# Designing a minibinder against Arabidopsis PLR1

A lone histidine sits among the aromatic, loop-rich surfaces of this site on chloroplastic pyridoxal reductase (PLR1) from Arabidopsis thaliana. A 93-residue minibinder reaches it with a glutamate on helix 2, while helix 1 and strand 4 cover other parts of the site. Every structure and binding effect described here is predicted by computation, not measured.

Target sequence: CSNNTSNITTFKPLKLPLFWPWQKVKMGPLSVSPMGFGTWAWGNQLLWGYQTSMDDQLQQAFELALENGINLFDTADSYGTGRLNGQSERLLGKFIKESQGLKGKQNEVVVATKFAAYPWRLTSGQFVNACRASLDRLQIDQLGIGQLHWSTASYAPLQELVLWDGLVQMYEKGLVRAVGVSNYGPQQLVKIHDYLKTRGVPLCSAQVQFSLLSMGKEQLEIKSICDELGIRLISYSPLGLGMLTGKYSSSKLPTGPRSLLFRQILPGLEPLLLALSEIAKKRGKTMPQVAINWCICKGTVPIPGIKSVRHVEDNLGALGWKLTNDEQLQLEYAAKESPKSMIQNIFQTR

Starting binder: MKIRVEIRVESDDPEVLRYIALLIKWLVEEISKKYGVKVEVEIEERDGELRIRVEIEGDNPEALEAALEELLFRIMYLALELGAEVEIRIERE

Predicted structure:
């Protein structure tokens, strides 16, 4: 009787990928996962509640994303508050360097960072130096994507041309594999595309707030221009700072300053939240997974934030399946019926 | 009708604080024009902190709430993009 168990074989289940290699998307010379992750929360103490005691969990969450085929991570030289200025880049660099799964393969991660258009960055050399500072904090020799964080066209158009020349130099010097922009509106996006094209530098990505809460006329025009010009749109805040998760209501608000926004906006989101909940239930998915999948279905690369292992596990469930056209239209109709939506970043231009 | 908003912004970089102050002054002017509301702003800077008091006044309650909503969104993204700590308090008359 006991002899049948004498040769117990222990084995780990075969892990299948959440998405196949052919589901990666092109972003200029890069091949990126259909979803990336943002590091906006890394070093932001008040809005996101960051504390250095969280670093081990963030590292575990980073490793989980890598193990599931994610290769795009977005950060910025301005991320991190107070004494934590630059902390987001430092943590990402640390996690890349310490990763056992990337040992000898660190260049397979596509690091996207952003360089703030501070008014004291007045020469292309200063902007190139900002890129070198980011590389130092990240402890890498080359970025996947170097991005101008916002346009100065509204108040300092001559500075903007200098910053564009800085992007050209970053590319020509091999400091970045690709260039992109963030918070560019339709008019300014065409202008920088044409400027870079005449200098032999492809504009590979544009990053804007794009979600079921941020898909108005202007955002759709940006998407259309990106499609026409071969620019990959990266969607930030795909979950509307958490409003699309189903975790909150008017009687259950997040802590911190987000509670003020949620109090103003959530009561106006009921038609959209109901549609998300219905589709999530029907598909055996979560509301975040449906909202992120919608961004992917629109041809964008969403970058939800890394906050915990559990949140990354949930967000990864947005991969490997596709909303039907009817489900997409249902969500879009419900979003249009909702009397509230996200307002754009102060830096988004026309 | 009046809404008072107190905003506290903290940064170790005084140039970032001054940049934020300028952006908020610009923002409140744009909000005043867009919604047809009267906006007054006071800004104090000391020891790595801005204290900003905004008073929004007008006759249309819907316009006042829309102006407040835009102010909140824009300040949140401003703080996130510039790596600044922010606290906001709102008092309605």
């Amino acid at each position: 009787c006991s002899n049948n168990t004498s040769n117990i074989t222990t084995f780990k289940p075969l892990k299948l990928p959440l998405f196949w290699p052919w589901q990666k998307v092109k972003m200029g010379p890069l091949s990126v996962s259909p979803m990336g992750f943002g590091t906006w929360a890394w070093g932001n103490q008040l809005l996101w509640g960051y504390q250095t005691s969280m670093d081990d969990q963030l590292q575990q969450a980073f490793e989980l994303a890598l193990e599931n085929g994610i290769n795009l991570f977005d950060t910025a030289d301005s991320y991190g508050t107070g004494r934590l200025n630059g902390q987001s880049e430092r943590l990402l660099g640390k996690f890349i360097k310490e990763s056992q799964g990337l040992k000898g393969k660190q260049n397979e991660v596509v690091v996207a960072t952003k360089f703030a258009a501070y008014p004291w960055r007045l020469t292309s050399g200063q902007f190139v130096n900002a890129c070198r500072a980011s590389l130092d904090r990240l402890q890498i020799d080359q970025l996947g994507i170097g991005q101008l964080h916002w346009s100065t066209a509204s108040y300092a158009p001559l500075q903007e041309l200098v910053l564009w020349d800085g992007l050209v130099q970053m590319y020509e010097k091999g400091l970045v594999r690709a260039v992109g922009v963030s918070n560019y509106g339709p008019q300014q996006l065409v202008k920088i595309h044409d400027y870079l094209k005449t200098r032999g530098v492809p504009l590979c990505s544009a990053q804007v707030q794009f979600s079921l809460l941020s898909m108005g006329k202007e955002q759709l025009e940006i998407k259309s221009i990106c499609d026409e010009l071969g620019i990959r749109l990266i969607s930030y805040s795909p979950l509307g700072l958490g409003m699309l998760t189903g975790k909150y209501s008017s009687s259950k608000l997040p802590t911190g300053p987000r509670s003020l926004l949620f109090r103003q906006i959530l009561p106006g989101l009921e038609p959209l939240l109901l549609a998300l909940s219905e589709i999530a239930k029907k598909r055996g998915k979560t509301m975040p997974q449906v909202a992120i999948n919608w961004c992917i279905c629109k041809g964008t690369v969403p970058i939800p934030g890394i906050k915990s292992v559990r949140h990354v596990e949930d967000n990864l469930g947005a991969l490997g399946w596709k909303l039907t056209n009817d489900e997409q239209l249902q969500l879009e109709y419900a979003a249009k019926e909702s009397p509230k939506s996200m307002i754009q970043n102060i830096f988004q231009t026309r | 009708m009046k809404i008072r908003v107190e905003i506290r912004v903290e940064s170790d970089d005084p140039e970032v604080l001054r940049y934020i102050a300028l952006l908020i002054k610009w923002l409140v002017e744009e909000i005043s024009k867009k919604y047809g509301v009267k906006v007054e702003v006071e800004i104090e800077e000391r020891d790595g902190e801005l204290r900003i008091r905004v008073e929004i006044e007008g006759d249309n309650p819907e316009a006042l709430e829309a102006a407040l909503e835009e102010l909140l969104f824009r300040i949140m993204y401003l703080a996130l993009e510039l790596g600044a700590e922010v606290e906001i308090r709102i008092e309605r008359e």

Each trial modifies the working design, meaning the best one so far, and is compared with it.

## Trial 1: Position 66

Changing binder Ala66 to Leu leaves the ranking about level. The alanine, on helix 2, has no lasting contact with the target, and leucine only grazes target Lys340. The extra bulk seems to find little to bury, and Ala66 stays.

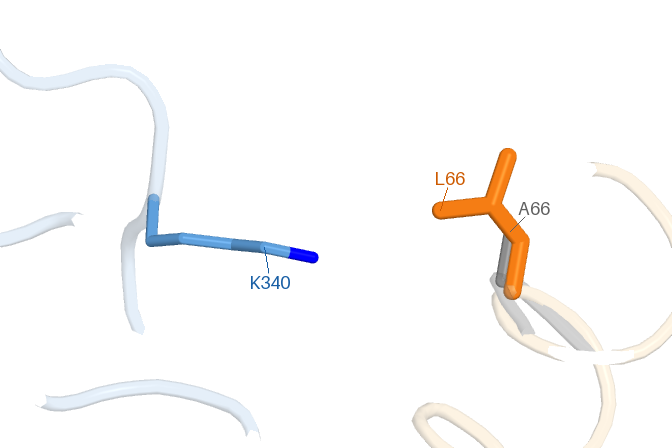
Ala66 to Leu beside target Lys340, with the old side chain gray, the new one orange and the target blue. The close-ups each come from a single predicted structure, whose polar contacts are dashed; the discussion ignores those that don't recur across predictions.

## Trial 2: Position 70

With Glu70 changed to Ala, the binder scores above the working design. This helix 2 glutamate rests against target Ile343, which alanine hardly reaches. Since less contact does better here, the likely benefit is removing a charge from beside a hydrophobic side chain. Ala70 is carried forward.

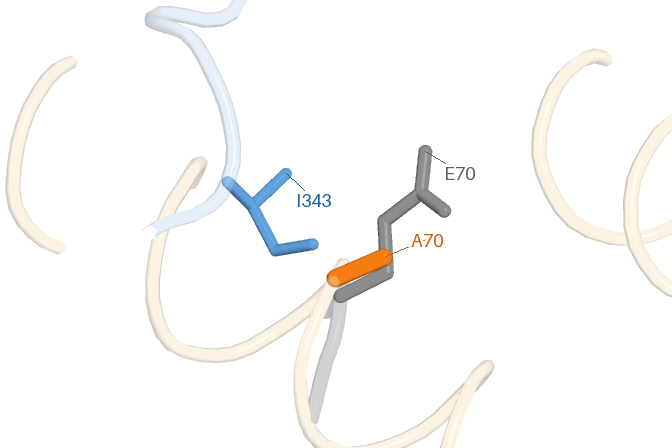
Glu70 to Ala beside target Ile343.

## Trial 3: Positions 66, 70 and 77

Ala66 to Lys, Ala70 to Glu and Tyr77 to Trp together rank lower. Tyr77, on helix 2, hydrogen-bonds to target Gln209 and Ser237. Tryptophan gives up those bonds and the packing on target Leu241 and Met342, bonding instead to the backbone of target Ile343. Lys66 finds no steady partner. The larger ring may fit poorly, but the return of Glu70 could also explain the drop. Nothing is kept.

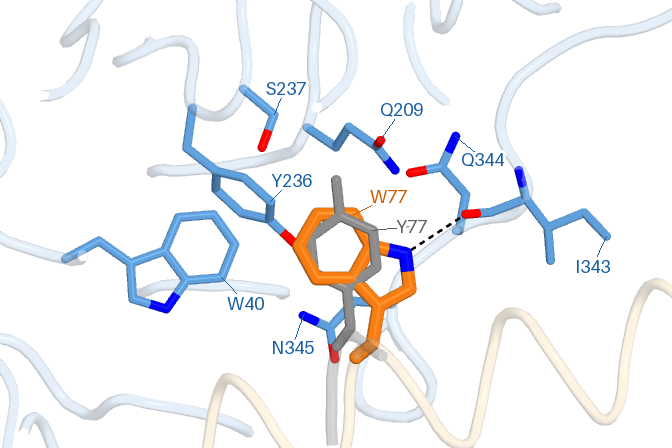
Tyr77 to Trp among target Gln209, Tyr236, Ser237 and Ile343.

## Trial 4: Positions 66, 69 and 70

Combining Ala66 to Lys, Glu69 to Gln and Ala70 to Glu scores far below the working design. Glu69, on helix 2, forms a salt bridge with target Lys340. Neutral glutamine lies against target Ile265 and Ile343 but cannot supply that charge pairing. The lost bridge plausibly adds to the cost of Glu70, and the set is dropped.

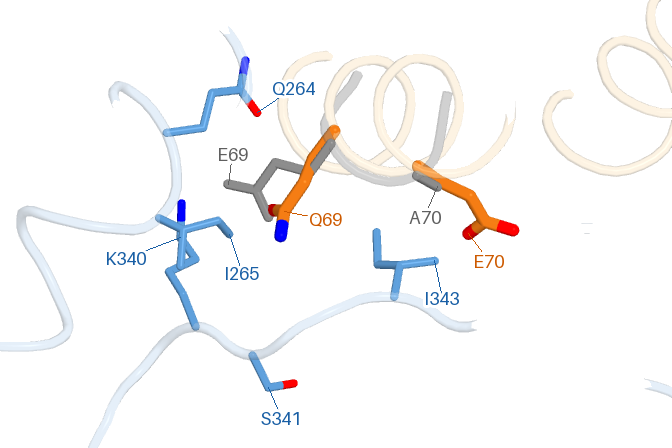
Glu69 to Gln and Ala70 to Glu near target Ile265, Lys340 and Ile343.

## Trial 5: Positions 66, 69 and 70 again

Ala66 to Lys and Ala70 to Glu, now with Glu69 to Met, rank far lower. Methionine preserves the packing on target Gln264 and Ile265 but not the salt bridge, and binder Glu65 and Arg92 lose their hydrogen bonds to target Gln264. With Glu70 present, hydrophobic contact appears to be no substitute for the charge pair. The working design stands.

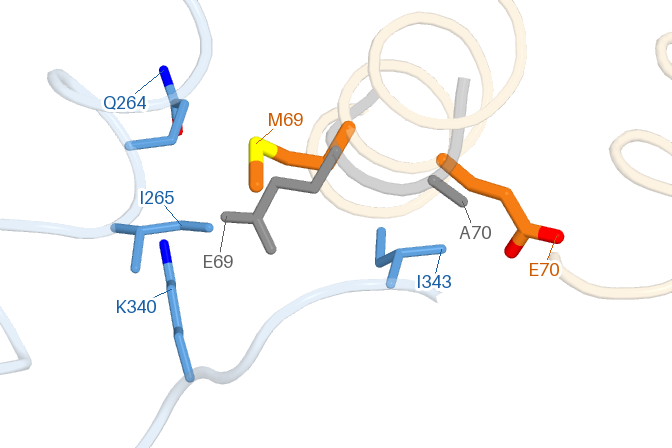
Glu69 to Met and Ala70 to Glu near target Gln264, Ile265, Lys340 and Ile343.

## Trial 6: Positions 66, 70 and 78

A variant with Ala66 to Lys, Ala70 to Glu and Leu78 to Phe scores far below the working design. Leu78, on helix 2, touches target Ile346 and Phe347, whereas phenylalanine retains only Ile346. Elsewhere, binder Tyr19 loses its packing on target Trp150. The rigid ring may shift how the binder sits, though its effect is not isolated. These changes are discarded.

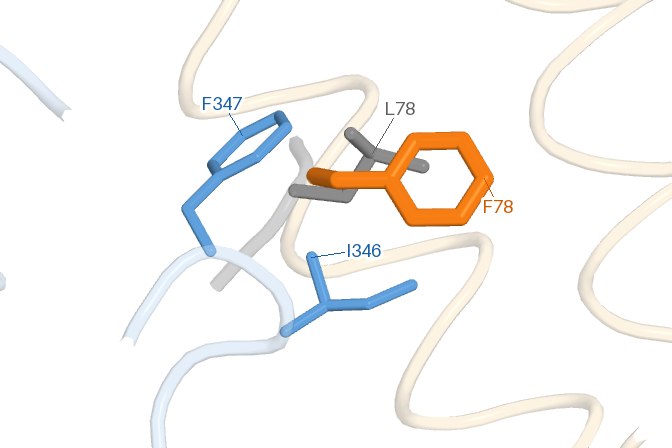
Leu78 to Phe beside target Ile346 and Phe347.

## Trial 7: Positions 66 and 70

Pairing Ala66 to Lys with Ala70 to Met ranks slightly higher. Methionine settles against target Ile343, which alanine only brushes, and lysine still makes no stable contact. An uncharged chain beside isoleucine is a reasonable source of the small gain, but either change could contribute. Both enter the working design.

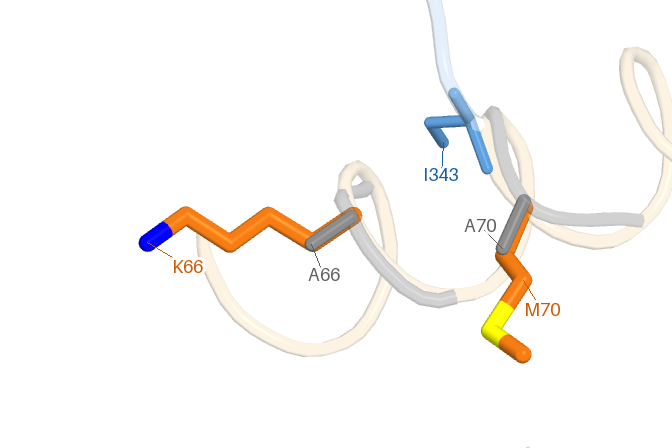
Ala70 to Met and Ala66 to Lys, with target Ile343.

## Trial 8: Position 74

Arg74 to Tyr, made alone, scores below the working design. From helix 2, arginine lies along target Ile346 and hydrogen-bonds to the backbone of target Gln344. Tyrosine adds contact with target Ile343 but loses the bond, suggesting that holding this loop's backbone matters more than extra packing. Arg74 remains.

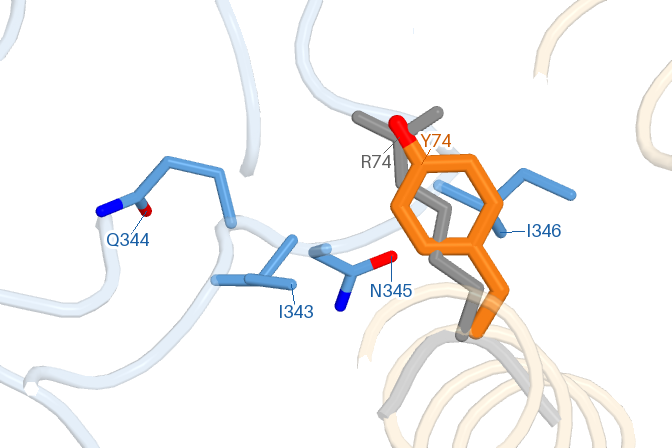
Arg74 to Tyr beside target Ile343, Gln344, Asn345 and Ile346.

## Trial 9: Positions 70 and 78

The binder ranks lower with Met70 to Glu and Leu78 to Met. In the working design Leu78 leans on target Phe347, while methionine meets target Ile346 instead. Glu70 again places a charge against target Ile343. Either could account for the decline, and neither is retained.

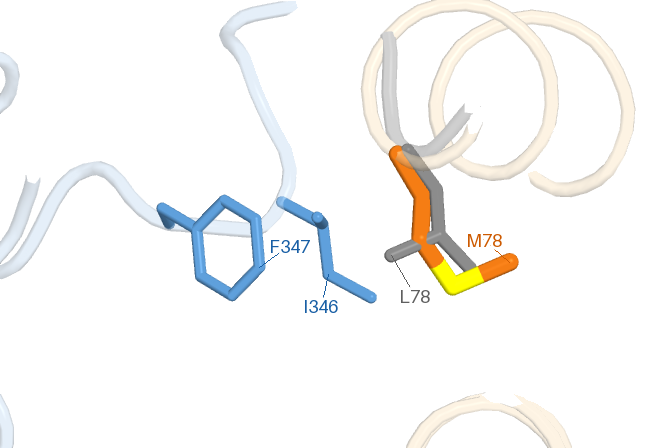
Leu78 to Met beside target Ile346 and Phe347.

## Trial 10: Positions 70 and 82

Met70 to Glu with Leu82 to Phe scores far below the working design. Leu82, late in helix 2, nestles against target Tyr118 and Trp150. The variant cannot be placed reliably on the target, so there are no new contacts to interpret, and crowding by the ring is only a guess. The pair is rejected.

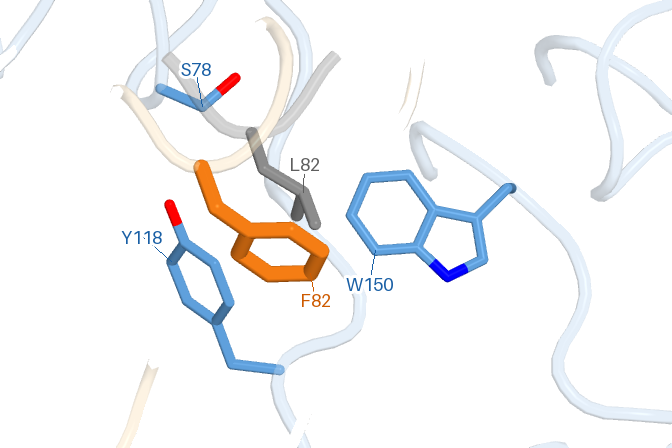
Leu82 to Phe, with target Ser78, Tyr118 and Trp150.

## Trial 11: Positions 70 and 77

Together, Met70 to Glu and Tyr77 to Phe rank lower. Lacking the hydroxyl, the ring loses its hydrogen bonds to target Gln209 and Ser237, along with contact to target Trp40, Tyr236 and Leu241. As in trial 3, this suggests a pocket suited to tyrosine, although Glu70 clouds both comparisons. Met70 and Tyr77 stay.

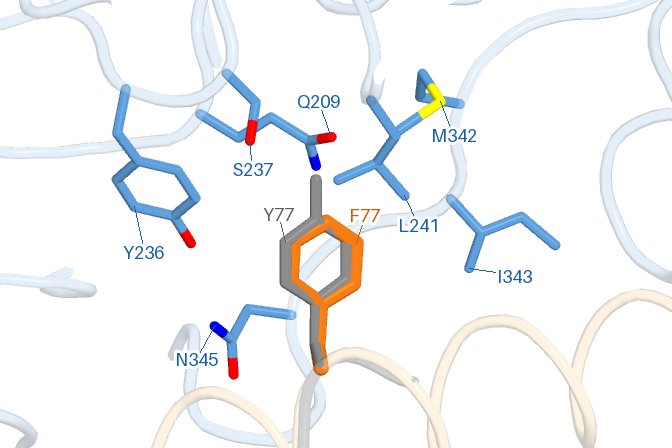
Tyr77 to Phe among target Gln209, Tyr236, Ser237 and Leu241.

## Trial 12: Positions 15, 26 and 85

Glu15 to Arg, Trp26 to Arg and Glu85 to Asp jointly score above the working design. On helix 1, Arg15 rests on target Trp120 as the glutamate does, and position 26 switches from target Ile346 to Tyr155. On strand 4, the shorter Asp85 keeps hydrogen bonds to target Thr81 and the Leu46 backbone but lets go of target Gln45.

Both arginines thus lie beside aromatic rings, where cation–π attraction may help, but no single change can be credited. All three are carried forward.

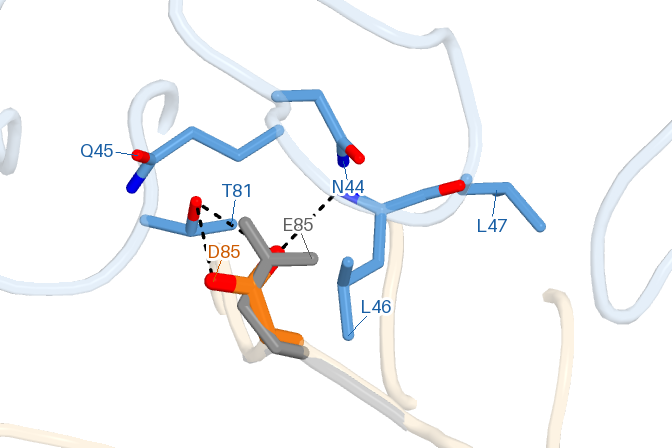
Glu85 to Asp near target Gln45, Leu46 and Thr81.

## Trial 13: Positions 19 and 76

Tyr19 to Phe plus Met76 to Phe scores about even with the working design. On helix 1, position 19 loses hydrogen bonds to target Trp150 and Tyr155 while picking up target Phe347. On helix 2, Phe76 keeps methionine's contacts with target Leu47, Pro257 and Leu261 and adds target Leu241 and Arg258. The broader packing brings no net advantage, so neither change is adopted.

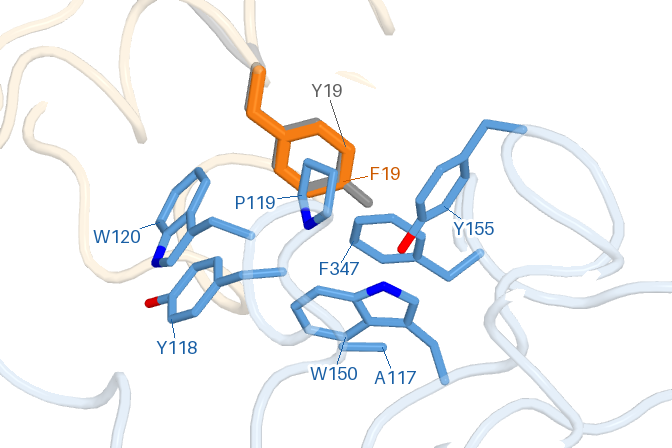
Tyr19 to Phe among target Pro119, Trp150, Tyr155 and Phe347.

## Trial 14: Positions 19, 22 and 76

The ranking is essentially unchanged by Tyr19 to Phe, Leu22 to Met and Met76 to Phe. Leu22, on helix 1, has no steady target partner, whereas methionine reaches target Tyr155. The phenylalanines behave much as in trial 13, so the added contact seems worth little. The set is left out.

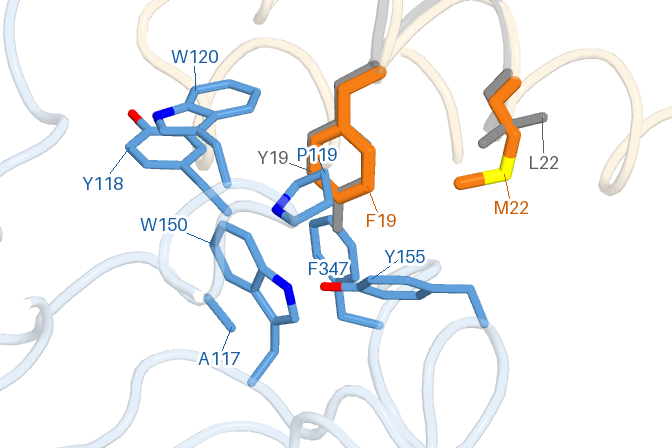
Tyr19 to Phe and Leu22 to Met near target Pro119, Trp150, Tyr155 and Phe347.

## Trial 15: Positions 22 and 76

Leu22 to Met and Met76 to Phe rank on a par with the working design. Met22 again meets target Tyr155 and Phe76 reaches target Leu241 and Arg258, but binder Leu80 loses target Leu47 and Trp48. This variant differs from trial 14 only in retaining Tyr19, which suggests that its hydroxyl contributes little. Neither change is kept.

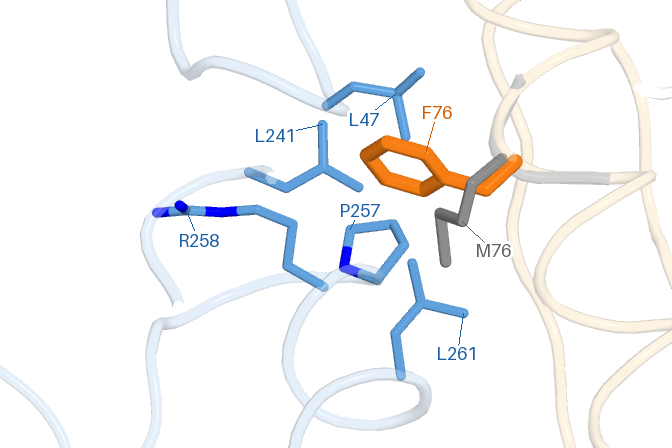
Met76 to Phe among target Leu47, Leu241, Pro257, Arg258 and Leu261.

## The resulting design

The best design comes from trial 12 and differs from the start by Arg15, Arg26, Lys66, Met70 and Asp85. It ranks far higher than the starting binder, and its interface is predicted with confidence.

Final binder: MKIRVEIRVESDDPRVLRYIALLIKRLVEEISKKYGVKVEVEIEERDGELRIRVEIEGDNPEALEKALEMLLFRIMYLALELGADVEIRIERE

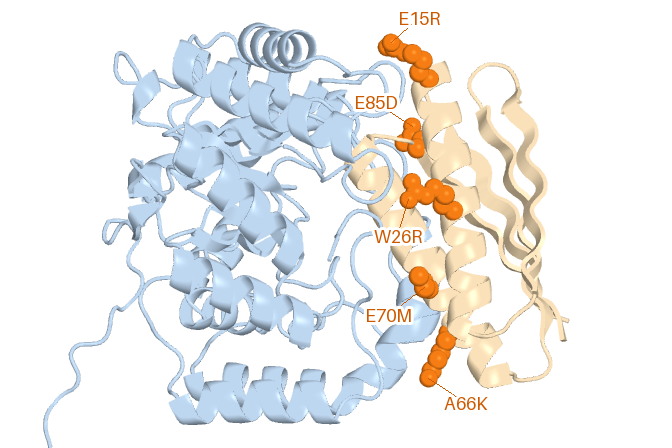
The final complex, with the target pale blue, the binder pale orange and side chains that differ from the start as orange spheres.

## What this target wants

Binder helix 2 carries most of the modelled interface. The predictions favor an acid at 69 facing target Lys340, arginine at 74 for the target backbone, tyrosine at 77 for target Gln209 and Ser237, and leucines at 78 and 82 against aromatic surfaces. Of these, only position 74 is tested alone. Binder Glu81, bonded to target His149, and the hydrophobic Leu72, Phe73 and Leu80 also line the interface but are never varied.

At binder position 70, the predictions favor uncharged alanine or methionine. Met70 has no steady contact in the final model, so avoiding the acid may matter more than packing. Arginines at 15 and 26 with aspartate at 85 are favored as a group, while 19, 22 and 76 tolerate the hydrophobic alternatives tried. For predicted binding, avoid glutamate at 70 and tyrosine at 74, and be wary of neutralizing 69, replacing Tyr77 or putting phenylalanine at 78 or 82.